Designing a minibinder for a Bradyrhizobium MaoC family dehydratase

This site on the MaoC family dehydratase N-terminal domain-containing protein from Bradyrhizobium posed a mixed chemical problem: largely greasy helices, edged with charges, beside a strand offering backbone hydrogen bonds. All structures and binding effects here were predicted from modelled interfaces, not measured.

The target: MEELRKIDKTFIGRKRSSTSIKVEASQLRMFLTSTGEDGPIFRDLEVARAAGFRGIPIPATYLFCLHLLSAKEPYDFYRGIGIEVGRLLHGEQSFVYHGPVCVGDVLSFEAKISDVVDKKEGAMTLVTQHVYVENQEKQHVADMIVNTVVLNSIVEGAIA

The starting binder, and first parent: GKKKSKAKLSKKAKKKLKKQAEKLFKKLGGALKKGGPEAIFQFFEFVLAIFMQLIGAELEDNPNHITIPSEPFKEAQELFHDVYHEFFR

Predicted starting complex, target first:
């Protein structure tokens, strides 16, 4: 007899440890080079200021990279709720900005589980996290909505 | 939302992902094997960060509200696993 190990829905509302990171120009440049993005607005302060930014802005999806880099142990949270990374797939991700984020800013990230929904008759669970982002002046500059698919393991039998 | 974009990875984005994965496997392959599943997954997430930027640039709806749909991530994971198996099996 086999039984799927599902994610406990009481985890809705559970917060991850807050993290922070400074937006470093050198890390951003390495990222831009890897993507092939050569637009001057993300590289040249004078171009950025002429476009109305107070500094060199980040590309919109770079928050994903910053959030990942901000944690010393990015997968401790998953281990703490019984999730092995080998069971994780990425789902839809949204980035919502309320103000600019520029090189030199210090961002803090506070993530929590906002939803847990079983799919495929319990074979997988969609876990949604809401990530609240503030800058060094305690301004709410962005939100991330991160969907993760967890492939539920078989608790009894060969896997256990 | 619902049924917004069903964007697939462009040929350009797939080629870029493959190049980046191969480049990083050449540089870090031994360390990744020693680091176990979490090191491999973290490496994949950095490759995905590159991919999200390429996908986001193609979608260009609203620079203050960007949604990356799930289908490109599935394609990226499959492509990453193909490259991984090419280098380690």
């Amino acid at each position: 007899m086999e039984e799927l190990r599902k994610i406990d829905k009481t985890f809705i509302g559970r917060k991850r440890s807050s993290t922070s990171i400074k937006v470093e120009a050198s890390q951003l440049r390495m990222f831009l080079t890897s993507t092939g993005e050569d637009g001057p607005i993300f590289r040249d302060l004078e171009v950025a200021r002429a476009a109305g930014f107070r500094g060199i802005p980040i590309p919109a999806t770079y928050l994903f990279c910053l959030h990942l880099l901000s944690a010393k142990e990015p997968y401790d949270f998953y281990r703490g709720i019984g999730i092995e990374v080998g069971r994780l797939l990425h789902g839809e991700q949204s980035f919502v900005y309320h103000g600019p984020v520029c090189v030199g800013d210090v961002l803090s990230f506070e993530a929590k589980i906002s939803d847990v929904v079983d799919k495929k008759e319990g074979a997988m669970t969609l876990v949604t996290q809401h990530v609240y982002v503030e800058n060094q002046e305690k301004q709410h500059v962005a939100d991330m909505i991160v969907n993760t698919v967890v492939l539920n393991s078989i608790v009894e039998g060969a896997i256990a | 939302g619902k049924k917004k974009s069903k964007a697939k990875l462009s040929k350009k984005a797939k080629k870029k992902l493959k190049k980046q994965a191969e480049k990083l496997f050449k540089k870090l392959g031994g360390a990744l094997k020693k680091g176990g599943p979490e090191a491999i997954f973290q490496f994949f997430e950095f490759v995905l960060a590159i991919f999200m930027q390429l996908i986001g640039a193609e979608l260009e709806d609203n620079p203050n509200h960007i949604t990356i749909p799930s289908e490109p991530f599935k394609e990226a994971q499959e492509l990453f696993h193909d490259v991984y198996h090419e280098f380690f099996r």

The first step made Asn64Met and Phe73Ser. Binder Asn64 had paired with the backbone of target Tyr97, and Phe73 lay against target His90, Gly91 and Gln93. With both introduced, the predicted complex was far weaker, with no reliable placement. Losing the ring may have left a hollow.

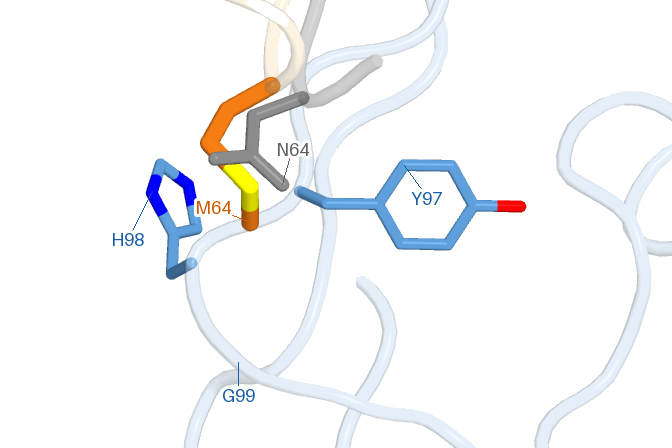
Asn64Met near target Tyr97 and His98, with the old side chain gray, the new orange and the target blue. These views use one predicted model apiece and draw its polar contacts as dashes; the text counts only contacts that most of the models share.

Next came Gln53Glu, Pro63Phe and Ile66Met. Binder Gln53 had hydrogen-bonded to target Thr61, while Pro63 grazed and Ile66 touched target Ala60. Modelled recognition deteriorated. The new glutamate kept its bond but sat near target Glu37, suggesting repulsion.

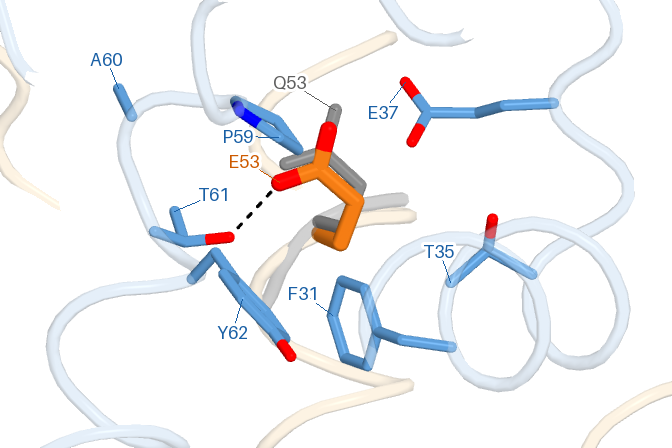
Gln53Glu among target Phe31, Thr35, Glu37 and Thr61.

Glu45Asp, Phe46Gln and Met52Ile altered the binder's second helix, which had bonded to target Tyr75 and His90, covered Cys65, Leu68 and Leu69, and reached Gln93, respectively. The computed verdict was an impaired binder. The aspartate kept both bonds, but all three positions packed less, probably costing buried surface.

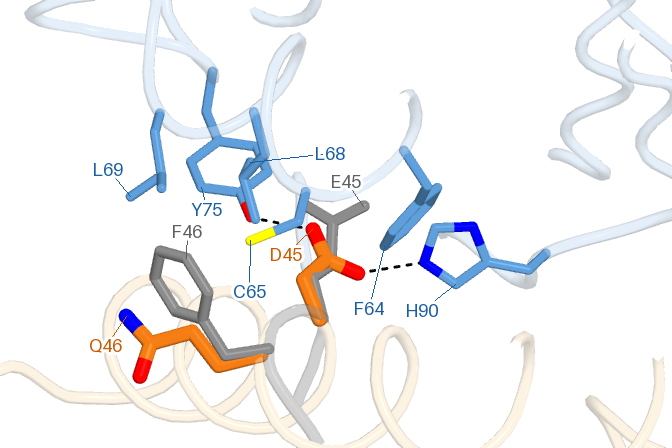
Glu45Asp and Phe46Gln beside target Leu68, Tyr75 and His90.

Glu45Asp returned with Met52Leu, Ile66Gln and Ile68Leu. The binder's two isoleucines had paired with the backbone of target Phe95 and Gln93, and Met52 touched both residues. The predicted complex was much weaker. Binder Leu52 reached neither, and Leu68 lost its pairing, so the strands may have loosened.

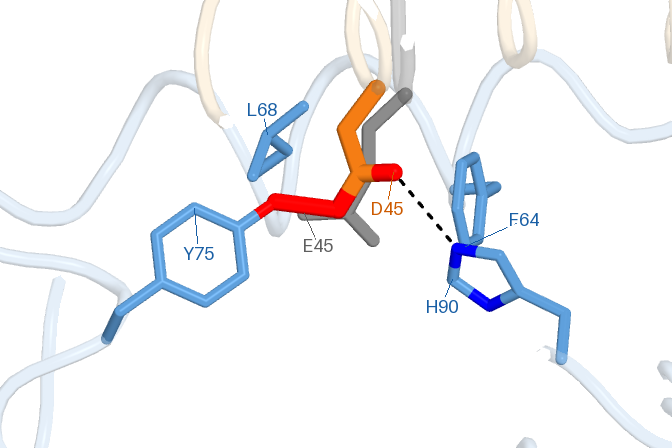
Glu45Asp near target Phe64, Tyr75 and His90.

The following step combined Phe41Glu, Leu54His, Ile68Ser and Gln77Met. Binder Phe41 had rested on target Tyr75, Val85, Leu88 and His90; Leu54 and Gln77 were peripheral. Modelled recognition deteriorated sharply, and no dependable arrangement emerged. Making three hydrophobic positions polar was perhaps too much.

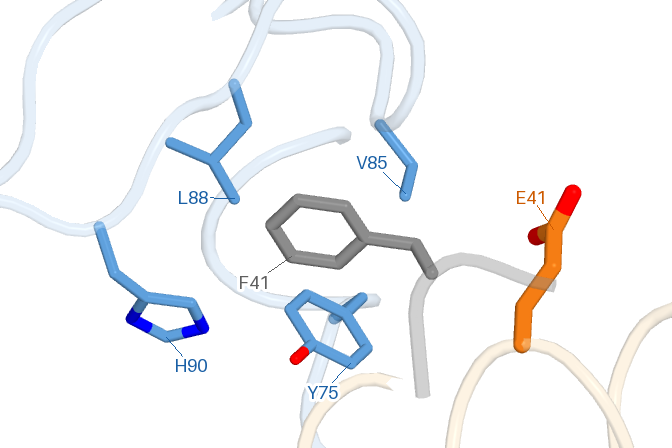
Phe41Glu near target Tyr75, Val85 and Leu88.

Phe41Gln was then tried with Ile40Val, Ala57Arg and Lys74Phe, three binder positions without steady target contact. The computed verdict was an improved binder, and this became the parent. Binder Gln41 still touched target Tyr75 and Val85, Phe74 brushed target Val149, and Arg57 formed a salt bridge with target Glu37. That charge pair plausibly helped, though it was not tested alone.

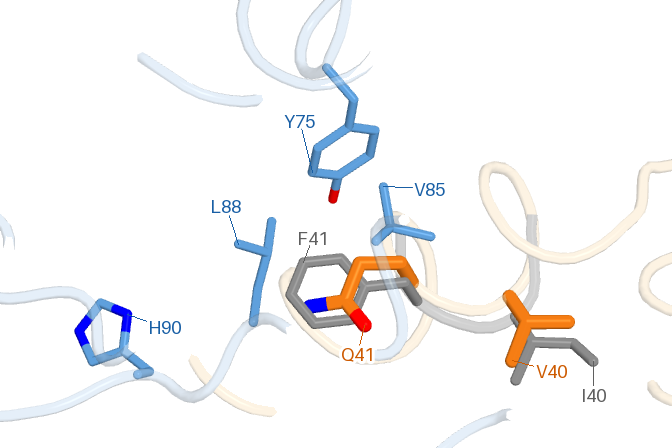
Phe41Gln and Ile40Val near target Tyr75, Val85 and His90.

On this parent came Gln42Phe, Gln53Glu and Leu54Met, whose old side chains met target Tyr75, Thr61 and Thr35, respectively. The predicted complex was tighter, and all three were carried forward. The new ring spread over target Leu68, Pro74 and Tyr75, while binder Glu53 added a bond to the backbone of target Thr61. Binder Arg57 may now have offset the glutamate's charge near target Glu37.

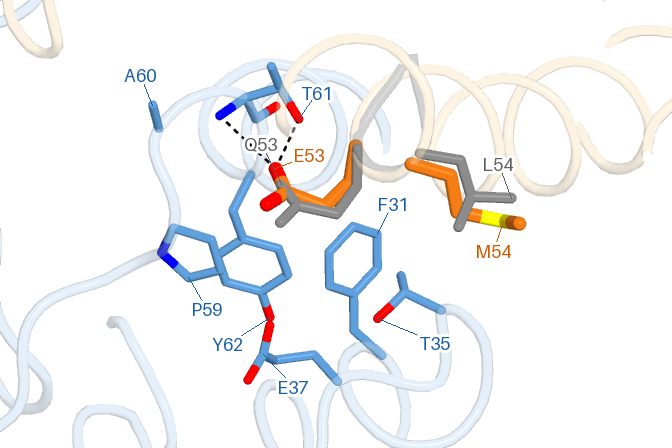
Gln53Glu and Leu54Met near target Thr35, Glu37 and Thr61.

Met52Ile was paired with His85Asp. Binder Met52 had touched target Thr61, Phe64, Gln93 and Phe95, and His85 had bonded to the backbone of target Gly157. Modelled recognition deteriorated. The isoleucine missed target Gln93 and the aspartate held nothing steadily; either loss could have mattered.

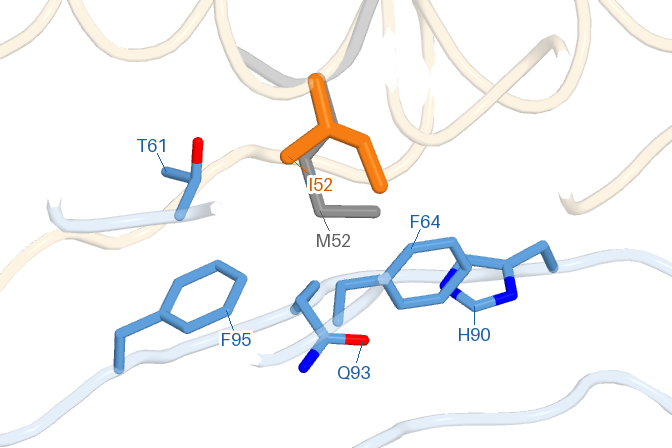
Met52Ile among target Thr61, Phe64, Gln93 and Phe95.

Next were Glu38Ala, Ile68Tyr and Phe73Tyr. Binder Glu38 had formed a salt bridge with target Arg79, while Ile68 and Phe73 met the target strand at Gln93. The computed verdict was a severely impaired binder. Both tyrosines found contacts, but the salt bridge vanished and binder Tyr73 left target Gly91. Lost charge pairing and crowding were both plausible.

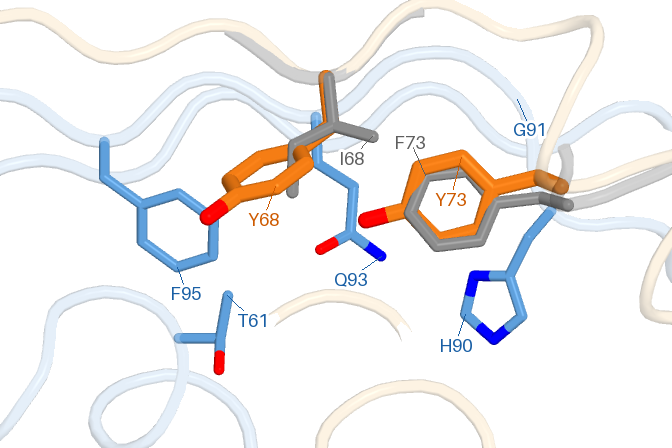
Phe73Tyr and Ile68Tyr near target His90, Gln93 and Phe95.

Phe42Pro, Glu45Asp and Arg57Phe changed binder residues that had covered target Leu68 and Pro74, bonded to Tyr75 and paired with Glu37, respectively. The predicted complex was far weaker. The proline touched only target Tyr75 and probably strained its helix, while the phenylalanine traded the salt bridge for contact with target Ala60 and Thr61.

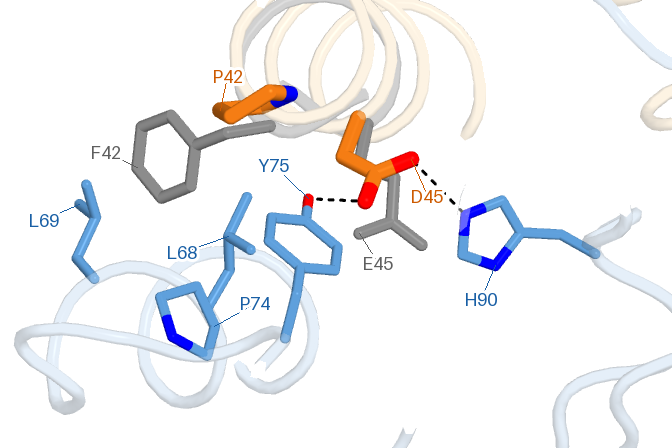
Glu45Asp and Phe42Pro near target Leu68, Pro74 and Tyr75.

Lys16Asp, Gln41Met, Ile50Leu and Ile68Val followed. Binder Lys16 and Ile50 had met the target helix at Ser34, Gln41 lay on target Tyr75, and Ile68 paired with target Gln93. Modelled recognition fell steeply. Most contacts survived, apart from a backbone bond to target Tyr75, leaving the size of the drop unexplained.

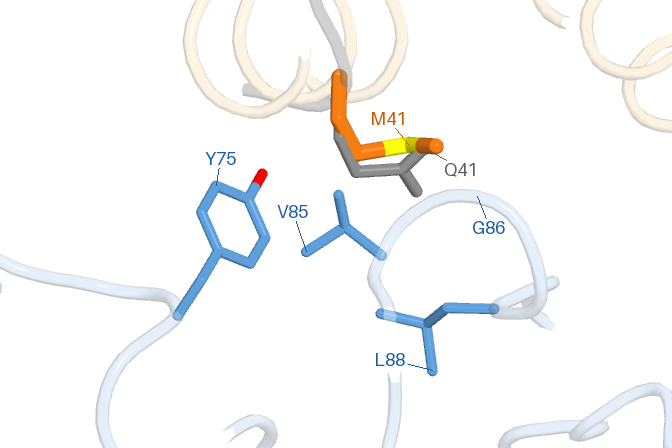
Gln41Met beside target Tyr75 and Val85.

Glu45Tyr, Met54Ser, Asn64Tyr and Ile66Met replaced binder residues touching target Tyr75, Thr35, Tyr97 and Ala60, respectively. The computed verdict was a greatly impaired binder. Strand pairing persisted, but the bond to target Tyr75 disappeared and the serine scarcely reached target Thr35, both possible causes.

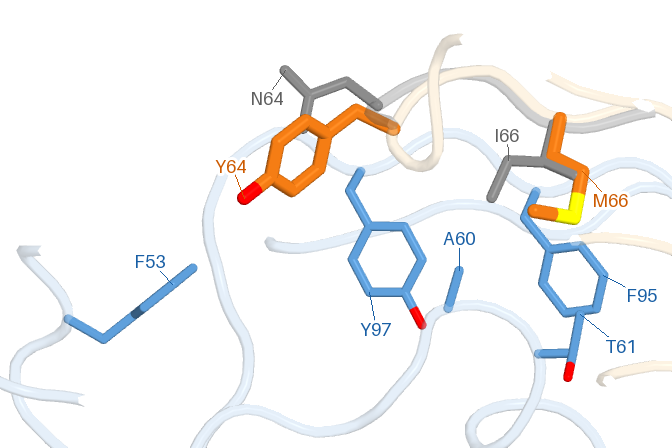
Ile66Met and Asn64Tyr near target Ala60, Phe95 and Tyr97.

Then came Lys16Glu, Ala49Arg and Phe73Tyr. Binder Lys16 had skimmed target Ser34, Ala49 sat against target Phe64 and Cys65, and Phe73 lay along the target strand. The predicted complex was much weaker. The arginine reached target Leu68, probably pushing bulk and charge into a greasy spot, and the tyrosine retained only target His90.

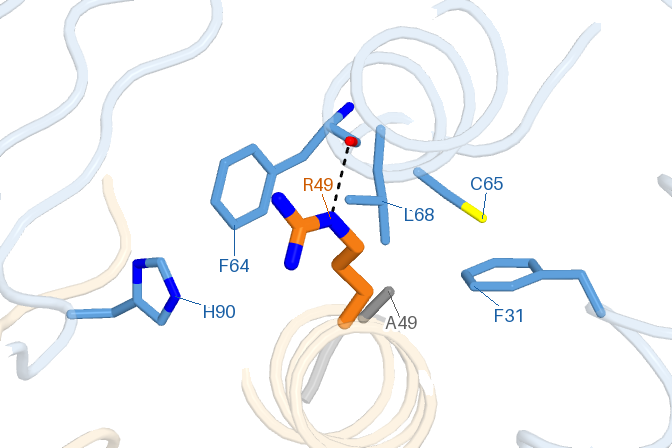
Ala49Arg among target Phe64, Cys65 and Leu68.

Glu53Leu came with Gly56Ser. Binder Glu53 had bonded to target Thr61 and touched Phe31, Thr35 and Pro59; Gly56 had no steady partner. Modelled recognition continued essentially unaltered, and the parent stayed. The leucine still packed on target Thr35 and Pro59, suggesting that the glutamate's side-chain bonds were dispensable.

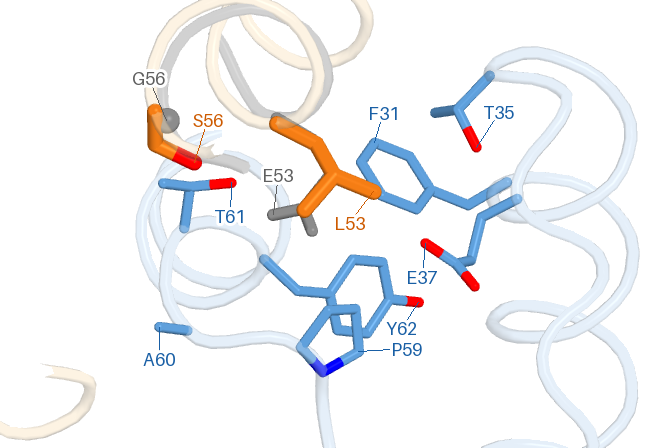
Glu53Leu and Gly56Ser near target Thr35, Pro59 and Thr61.

Another step combined Lys3Arg, Phe46Thr, Phe73His and His81Phe. Binder Lys3 was free, while the others touched target Cys65, Gly91 and Ala158, respectively. The computed verdict was an equivalent binder, which was not adopted. Positions 46 and 81 lost their contacts, but binder His73 bonded to the backbone of target Gly91, perhaps compensating.

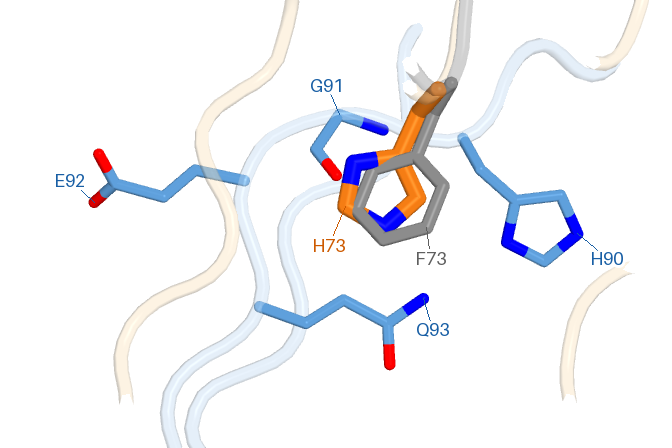
Phe73His beside target His90 and Gly91.

Glu45Arg, Phe46Met and Phe74Trp altered binder residues meeting target Tyr75, Cys65 and Val149, respectively. The predicted complex was weaker. The methionine and tryptophan gained hydrophobic neighbors, but the arginine lost the bond to target Tyr75, which may have outweighed them.

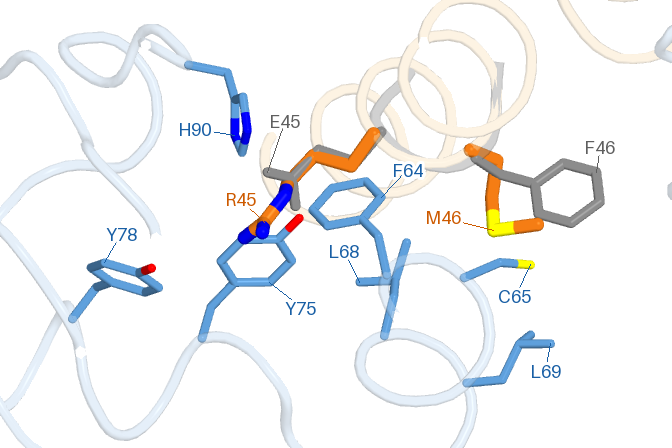
Glu45Arg and Phe46Met near target Cys65, Leu68 and Tyr75.

Met52Ile was revisited with Phe73Met; both old binder side chains had touched target Gln93. Modelled recognition improved, and both edits were kept. Binder Met73 preserved the ring's contacts, Glu45 regained a bond to target His90, and Phe74 reached target Leu89. The flexible methionine may have let its helix settle, although the two edits were not separated.

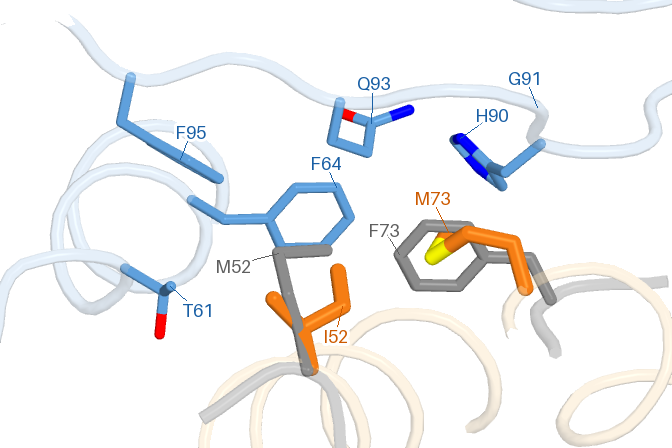
Met52Ile and Phe73Met near target Phe64, His90, Gln93 and Phe95.

That design was the best overall, predicted to bind far better than the start through a confidently modelled interface. It carried Ile40Val, Phe41Gln, Gln42Phe, Met52Ile, Gln53Glu, Leu54Met, Ala57Arg, Phe73Met and Lys74Phe.

Its sequence: GKKKSKAKLSKKAKKKLKKQAEKLFKKLGGALKKGGPEAVQFFFEFVLAIFIEMIGRELEDNPNHITIPSEPMFEAQELFHDVYHEFFR

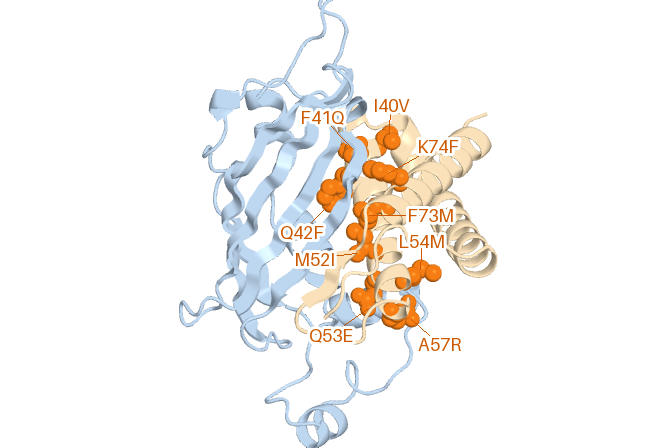
The final complex, with the target pale blue, the binder pale orange and changed side chains as orange spheres.

With edits always grouped, individual preferences remained inferences. The predictions favored a binder helix with hydrophobic side chains at 42, 50, 52 and 54 and a small alanine at 49, covering the target's helical face. Binder Glu38 and Arg57 answered target Arg79 and Glu37, while Glu45 bonded to target Tyr75 and His90. Alongside, binder residues 64 to 68 paired with the target strand, and methionine at 73 and phenylalanine at 74 packed near target Gly91. Binder positions 46 and 53 appeared more tolerant.

The predictions argued against replacing binder Glu45 or Ile68, since every variant doing so fared worse. They also disfavored designs that removed either salt bridge or placed proline at 42, arginine at 49, or serine or tyrosine at 73.